# Design review: a minibinder against a bacterial MIP18 family-like protein

A phenylalanine on one of the target's helices dominated this site, with residues from two binder helices packed against it. The target was a bacterial MIP18 family-like domain-containing protein, and the minibinder had 70 residues. No binder here was made or assayed; all structures and outcomes were computed.

Target sequence: MLQEKVRDALRTVIDPEMGIDVVELGLVYGIEVAPDNAVAVRMTMTSPACPLGEFLRESAECAIRDAVPEAPAVDVALVFEPPWTSDRISETARRQLGWPEA

Starting binder: GPELEAYLRMLKDYIELQIRFNMRKFGEAAGVTDEEVRRMIEAVENAPFRSEADALELHRRIVRRFMRRR

This is the structural model for those sequences.
Amino acid sequence: MLQEKVRDALRTVIDPEMGIDVVELGLVYGIEVAPDNAVAVRMTMTSPACPLGEFLRESAECAIRDAVPEAPAVDVALVFEPPWTSDRISETARRQLGWPEA
Amino acid sequence: GPELEAYLRMLKDYIELQIRFNMRKFGEAAGVTDEEVRRMIEAVENAPFRSEADALELHRRIVRRFMRRR
Repeated sequence: MLQEKVRDALRTVIDPEMGIDVVELGLVYGIEVAPDNAVAVRMTMTSPACPLGEFLRESAECAIRDAVPEAPAVDVALVFEPPWTSDRISETARRQLGWPEA
Repeated sequence: GPELEAYLRMLKDYIELQIRFNMRKFGEAAGVTDEEVRRMIEAVENAPFRSEADALELHRRIVRRFMRRR
């Protein structure tokens, strides 16, 4: 349940290159909720050279804090292993982009 | 300097992209009007950002507006 609220908050965070939210692009590598409701997210970028990475990381934290006020702590980490590939894009987003199914 | 100015312009462009995305996805449920979107974009364009923190605060307020129901 809390993981779903966190995931939904992350849907407000848009990748600037693709114009699609980070969840549908497969940029969210993990969502962990501790017993005390502390939230940790591992998120990546489509490119490690993206100049907006830190802004997006902070935006994701804000969105989660606003959606899950009961979380005593929220941490979104940018990770680059494994490197993101387009195989991670959701079926829904692939249809919207007109891409073949993986 | 000019590098900071370019970065802040990039942040404004991103926030405007986010406004348009949010209007498309959440605008009807939130009761956001086209006039409200125009005012948001104007506020972003006219914002005297001096740091990333200023941009983050404005962006957070805009996202919150789209997450309200009616």

Binder helices 1 and 3 shared that phenylalanine, Phe55. Helix 1 also covered the target loop carrying Ile14 and Pro16, while helix 3 ran past target Glu58, Ser59, Cys62 and Asp66. Each step mutated the parent, meaning the best binder so far.

## 1. Leucine 11 to lysine

Leu11, in binder helix 1, packed against target Leu52 and Phe55. After its mutation to lysine, the binder likely bound far more loosely, and the parent stayed. The variant could not be placed reliably, probably because this hydrophobic patch offered a charged group no partner.

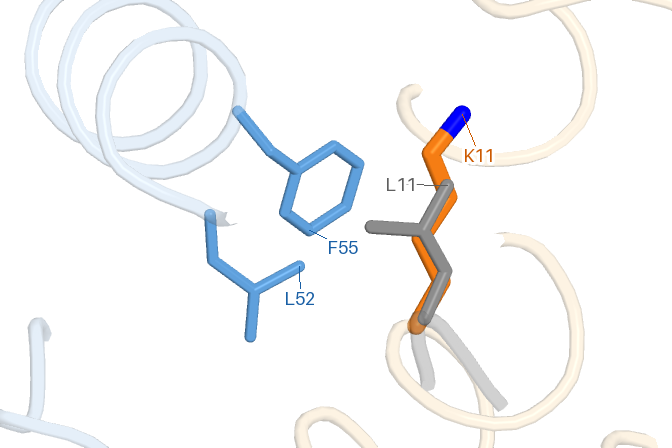
Leucine 11 to lysine, with the old side chain gray, the new one orange, and target Leu52 and Phe55 blue. Only one of the repeated predictions is pictured each time, with dashes for its possible hydrogen bonds; only those that persist from model to model count as bonds in the text.

## 2. Arginine 24 to lysine

Binder Arg24 only grazed target Gly19. For the lysine variant, expected binding was on par with the parent's, and arginine stayed. Lys24 made no lasting contact, suggesting that this position contributed little.

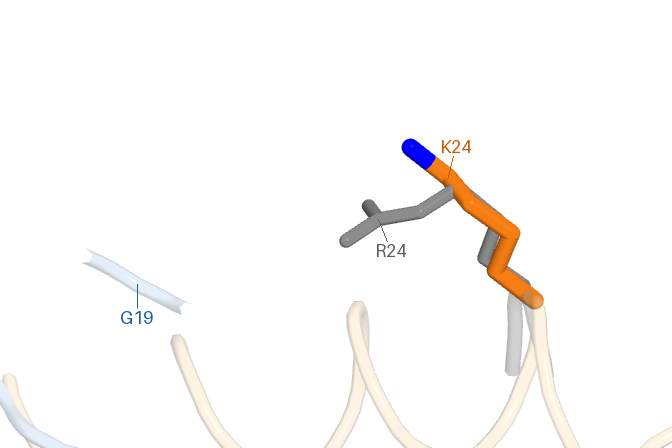
Arginine 24 to lysine, near target Gly19.

## 3. Phenylalanine 21 to valine

Phe21, in binder helix 1, rested on target Ile14. Modelling placed the valine variant far below the parent, which was retained. No dependable pose emerged. Valine is smaller and less suited to helices, and either property may have mattered in this background.

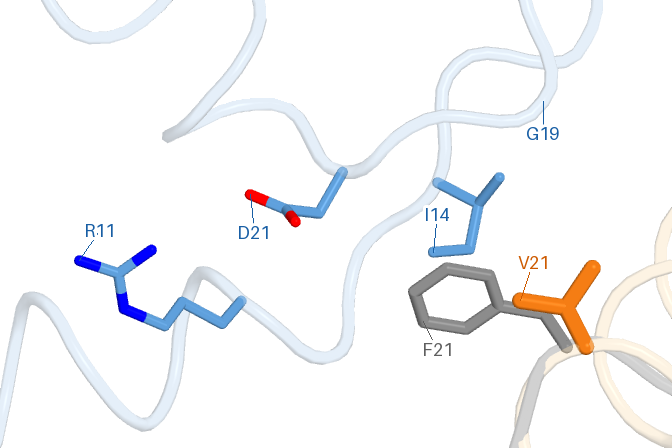
Phenylalanine 21 to valine, with the variant laid onto the parent's pose beside target Arg11, Ile14, Gly19 and Asp21.

## 4. Glutamate 52 to arginine

Glu52, in binder helix 3, touched target Phe55, hydrogen-bonded to its backbone and lay near target Glu58. The predicted outcome for arginine was a gain over the parent, and the mutation was carried forward. Arg52 packed against target Glu54, Phe55 and Glu58 and formed a salt bridge with Glu58. Turning repulsion between two acids into attraction probably outweighed losing the hydrogen bond.

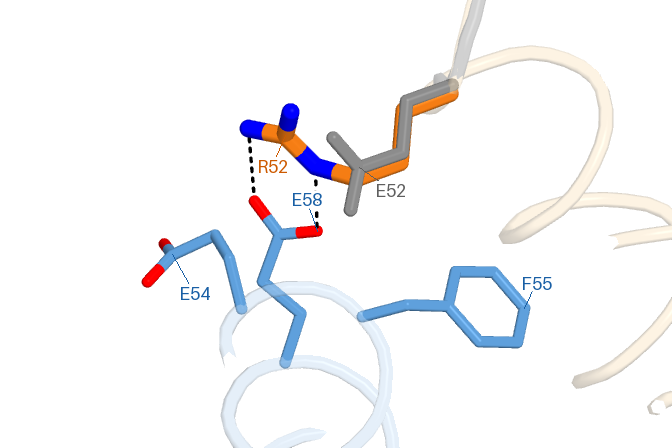
Glutamate 52 to arginine, with target Glu54, Phe55 and Glu58.

## 5. Phenylalanine 21 to valine

In the Arg52 parent, binder Phe21 touched target Ile14 and Asp21. After the mutation to valine, binding was predicted to be much looser, so Phe21 remained. The pose was again uncertain; the new salt bridge apparently did not compensate.

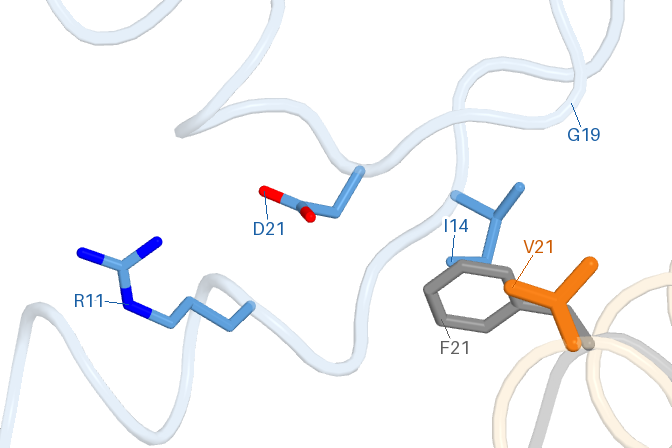
Phenylalanine 21 to valine, with target Arg11, Ile14, Gly19 and Asp21.

## 6. Histidine 59 to tyrosine, arginine 60 to isoleucine, arginine 64 to glutamate

Binder His59 touched target Phe55, binder Arg60 touched target Cys62, and both arginines formed salt bridges with target Asp66. For the triple variant, expected binding was far weaker than the parent's, and it was dropped. It had no reliable placement. Removing two positive charges and adding an acid near Asp66 was a plausible cause, although no mutation was isolated.

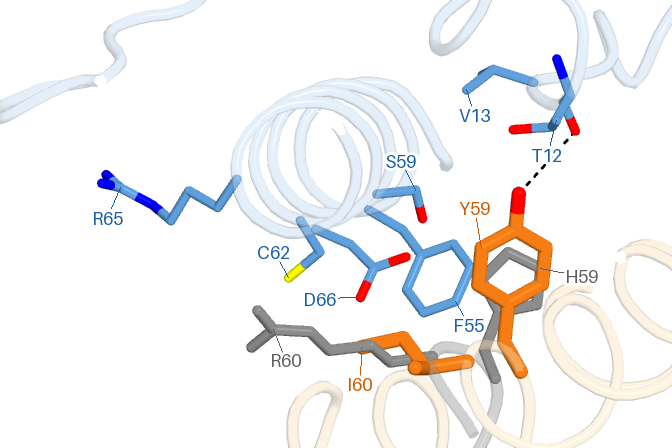
Histidine 59 to tyrosine and arginine 60 to isoleucine, with target residues including Phe55, Ser59, Cys62 and Asp66.

## 7. Leucine 11 to isoleucine

Binder Leu11 lay against target Phe55 in this parent. The prediction placed isoleucine below it, so leucine stayed. Ile11 still touched Phe55, leaving the loss unexplained by contacts alone. Together with the lysine result, this hinted that shape mattered here as well as hydrophobicity.

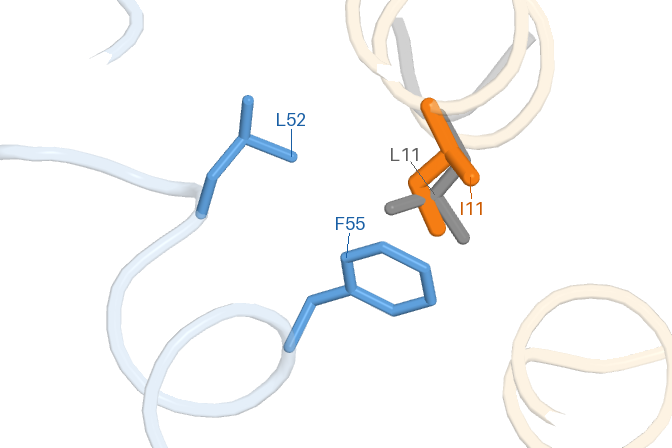
Leucine 11 to isoleucine, beside target Leu52 and Phe55.

## 8. Histidine 59 to asparagine

Binder His59 leaned on target Phe55. Relative to the parent, the computed outcome for asparagine was a gain, and the variant became the new parent. Asn59 kept that contact and hydrogen-bonded to target Ser59, as histidine had in the starting design.

Elsewhere, binder Asn22 packed against target Thr12 and took over the hydrogen bond to its backbone from binder Gln18. Binder Phe26 reached target Arg11, while binder Arg64 lost its packing against target Asp66 but kept the salt bridge. A compact amide may have suited Ser59 better and let the interface resettle.

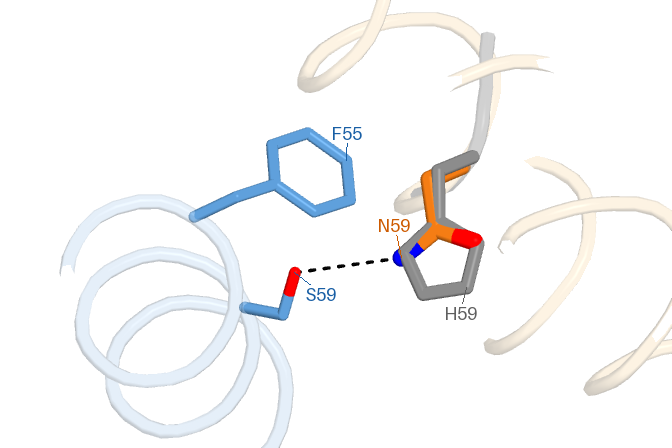
Histidine 59 to asparagine, with target Phe55 and Ser59.

## 9. Tyrosine 14 to leucine, asparagine 22 to glutamine, lysine 25 to glutamate

Binder Tyr14 packed against target Ile14, Pro16, Leu52, Phe55 and Leu56 and hydrogen-bonded to the Ile14 backbone. Binder Asn22 bonded to the backbone of target Thr12, and binder Lys25 paired with target Asp21 near target Arg11. After these three mutations, the binder likely bound much more loosely, and none was kept. No trustworthy pose was found. Losing the tyrosine's ring and hydroxyl, lengthening the amide and reversing the charge could each have contributed.

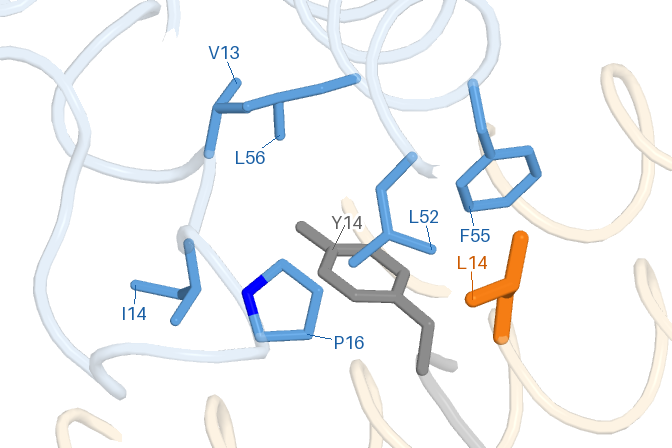
Tyrosine 14 to leucine, among target Val13, Ile14, Pro16, Leu52, Phe55 and Leu56.

## 10. Phenylalanine 21 to valine

With Arg52 and Asn59 in the parent, binder Phe21 still touched target Ile14 and Asp21. The valine variant was expected to bind far more weakly and was set aside. It adopted a different pose, with Val21 against target Met18 and Leu97, suggesting that the ring helped orient this parent.

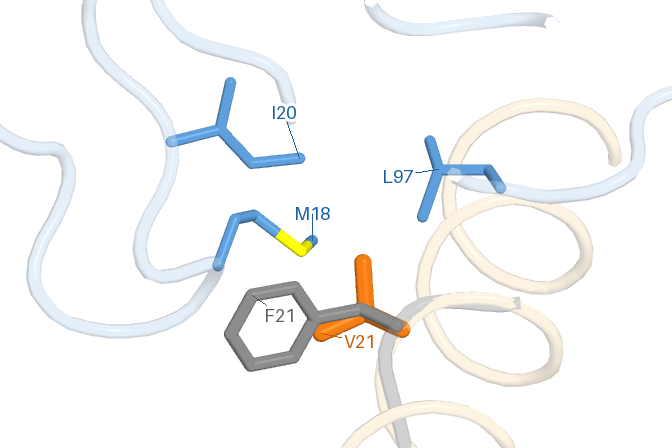
Phenylalanine 21 to valine, with the parent laid onto the new pose near target Met18, Ile20 and Leu97.

## 11. Arginine 64 to proline

Binder Arg64 formed a salt bridge with target Asp66. Modelling put the proline variant far below the parent, and arginine stayed. Pro64 touched Asp66, but both its own position and binder Arg60 lost their salt bridges. Proline lacks a charge and a backbone amide hydrogen, so it probably disturbed helix 3 besides removing an ion pair.

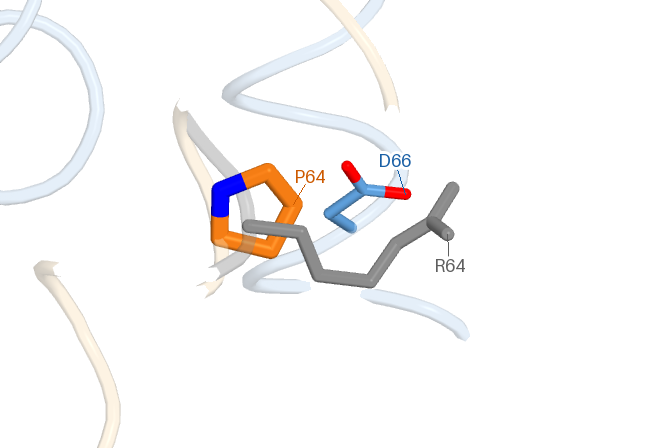
Arginine 64 to proline, beside target Asp66.

## 12. Isoleucine 15 to methionine

Ile15, in binder helix 1, packed against target Phe55. The predicted outcome for methionine was a loss, and the parent was kept. Met15 still touched Phe55, and binder Tyr7 and Leu11 gained contacts with target Leu52. These contacts did not explain the decline; a more flexible side chain may have fitted the ring less well.

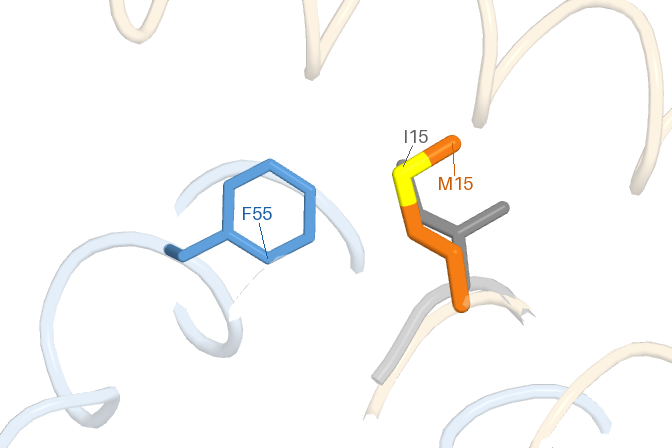
Isoleucine 15 to methionine, beside target Phe55.

## 13. Arginine 9 to glutamine, phenylalanine 21 to valine, phenylalanine 26 to lysine

Binder Arg9 had no persistent target contact, Phe21 touched target Ile14 and Asp21, and Phe26 touched target Arg11 and Thr12. After all three mutations, predicted binding was far looser, and the variant was discarded. The pose changed: Val21 met target Met18, while Gln9 and Lys26 had no stable partners. Removing both rings may have loosened this end of helix 1, but valine alone had already produced a large predicted loss, so the other mutations could not be judged.

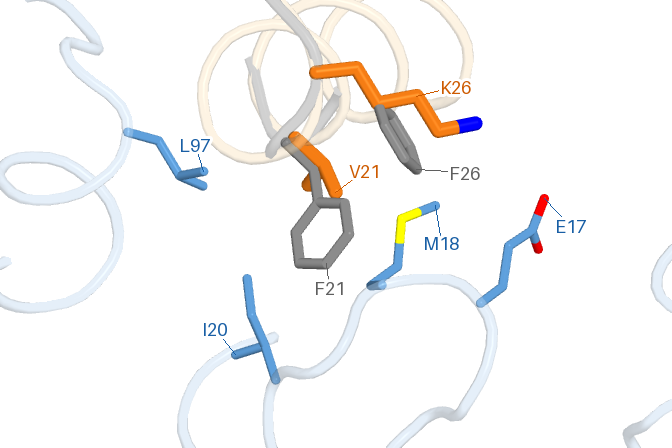
Phenylalanine 21 to valine and phenylalanine 26 to lysine, with the parent laid onto the new pose near target Glu17, Met18, Ile20 and Leu97.

## 14. Methionine 67 to leucine

Met67, in binder helix 3, rested on target Thr12. For the leucine variant, expected binding about matched the parent's, and methionine stayed. Leu67 touched target Thr12 and Ala63, and binder Leu11 reached target Leu52. Either hydrophobic side chain seemed adequate here.

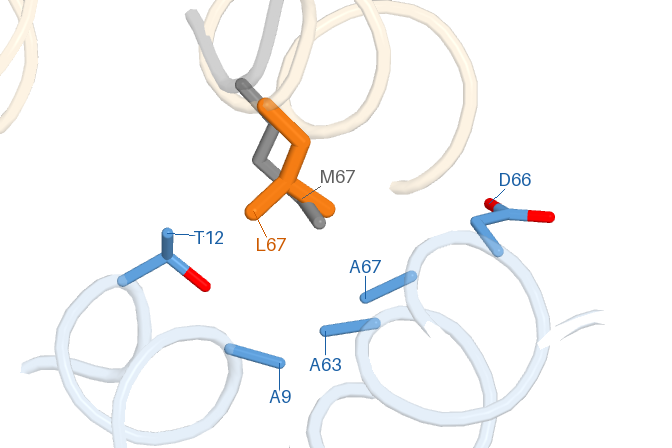
Methionine 67 to leucine, with target Ala9, Thr12, Ala63, Asp66 and Ala67.

## 15. Glutamate 16 to lysine, phenylalanine 21 to valine, valine 37 to alanine

Binder Phe21 touched target Ile14 and Asp21, whereas Glu16 in helix 1 and Val37 in helix 2 made no consistent target contact. The calculation placed this variant above the parent, and all three mutations were carried forward.

Val21 packed against target Ile14, while Lys16 and Ala37 still lacked regular target partners. Binder Leu11 gained contact with target Leu52, as did binder Asn22 with target Ile14, and binder Lys25 no longer sat close to the like-charged target Arg11. Since valine alone had fared badly in this same parent, one or both companion mutations probably accommodated it, perhaps by adjusting how the helices sat together. The contacts did not reveal which.

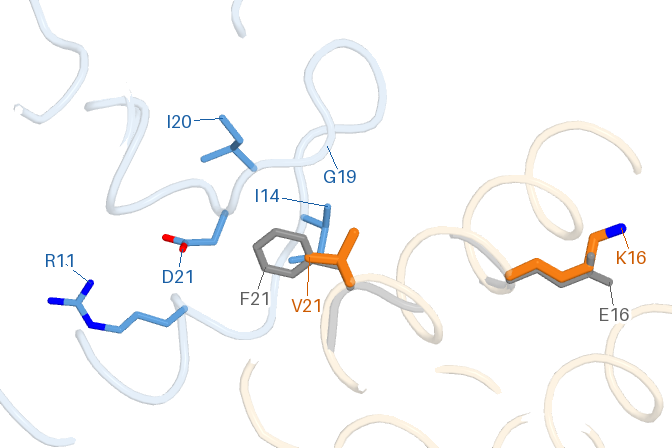
Phenylalanine 21 to valine and glutamate 16 to lysine, with target Arg11, Ile14, Gly19, Ile20 and Asp21.

## 16. Phenylalanine 26 to tyrosine

Binder Phe26 lay against target Arg11 and Thr12. Compared with the parent, the modelled outcome for tyrosine was a wash, so phenylalanine stayed. Tyr26 touched only Thr12. Binder Lys25 gained a hydrogen bond to the Arg11 backbone, while binder Asn22 lost contact with target Ile14, changes that may have cancelled out.

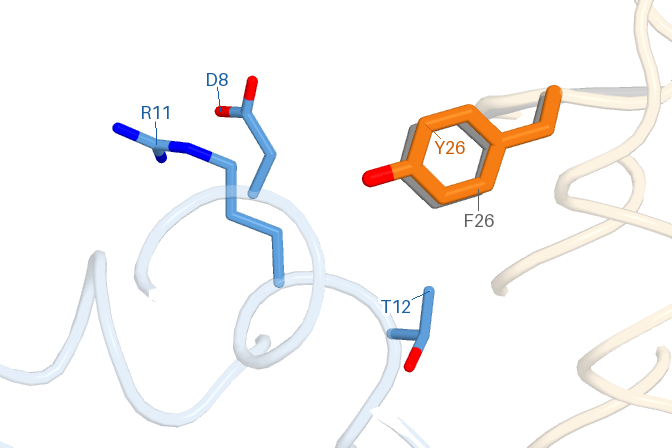
Phenylalanine 26 to tyrosine, near target Asp8, Arg11 and Thr12.

## 17. Leucine 56 to glutamate

Leu56, in binder helix 3, packed against target Phe55, Glu58, Ser59 and Cys62. After its mutation to glutamate, the binder likely bound far more loosely, and the parent stood. Glu56 kept the Phe55 contact and hydrogen-bonded to Ser59, but sat close to Glu58. Charge repulsion and lost packing probably outweighed the new bond.

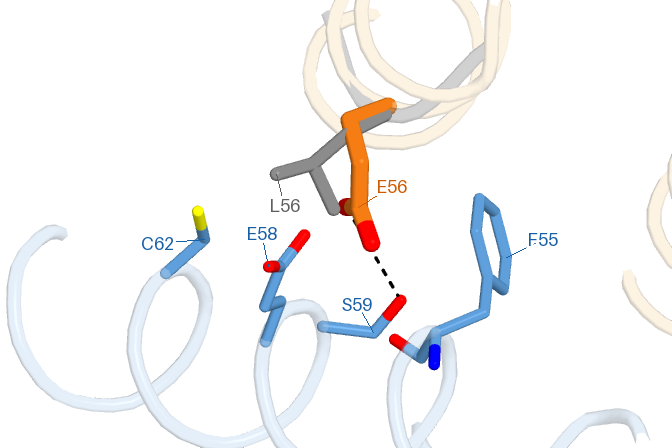
Leucine 56 to glutamate, with target Phe55, Glu58, Ser59 and Cys62.

## The final design and what the target wants

The best design came from step 15 and was predicted to bind far better than the start, with a confidently modelled interface. Its new residues were Lys16, Val21, Ala37, Arg52 and Asn59.

Final binder: GPELEAYLRMLKDYIKLQIRVNMRKFGEAAGVTDEEARRMIEAVENAPFRSRADALELNRRIVRRFMRRR

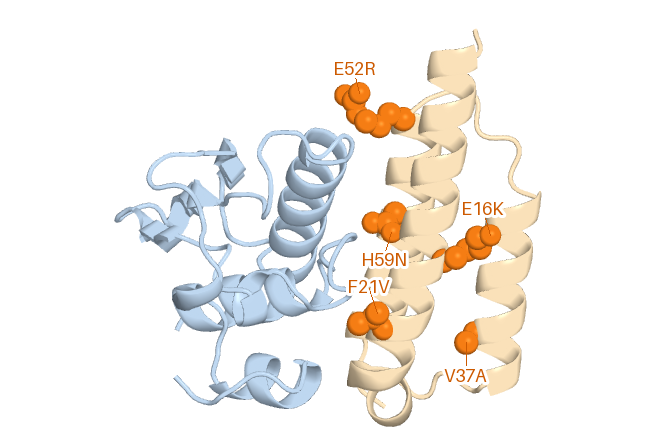
The final complex, with the target pale blue, the binder pale orange and side chains that differ from the start as orange spheres.

The predictions favored hydrophobic packing around target Phe55 from binder Leu11, Ile15, Ala55 and Leu56. Binder Tyr14, never mutated alone, linked that patch to the target's Ile14 loop. Around this core, they favored complementary polar groups on the binder: Arg52 for target Glu58, Asn59 for target Ser59, and Arg60 and Arg64 for target Asp66. Binder Asn22 and Lys25 paired with target Thr12 and Asp21, though their separate value was untested. Binder positions 24, 26 and 67 tolerated conservative mutations.

The predictions argued against lysine at binder position 11, acids facing target Glu58, proline at 64, and even similar hydrophobic replacements at 11 and 15. At binder position 21 they favored keeping phenylalanine, unless valine came together with Lys16 and Ala37.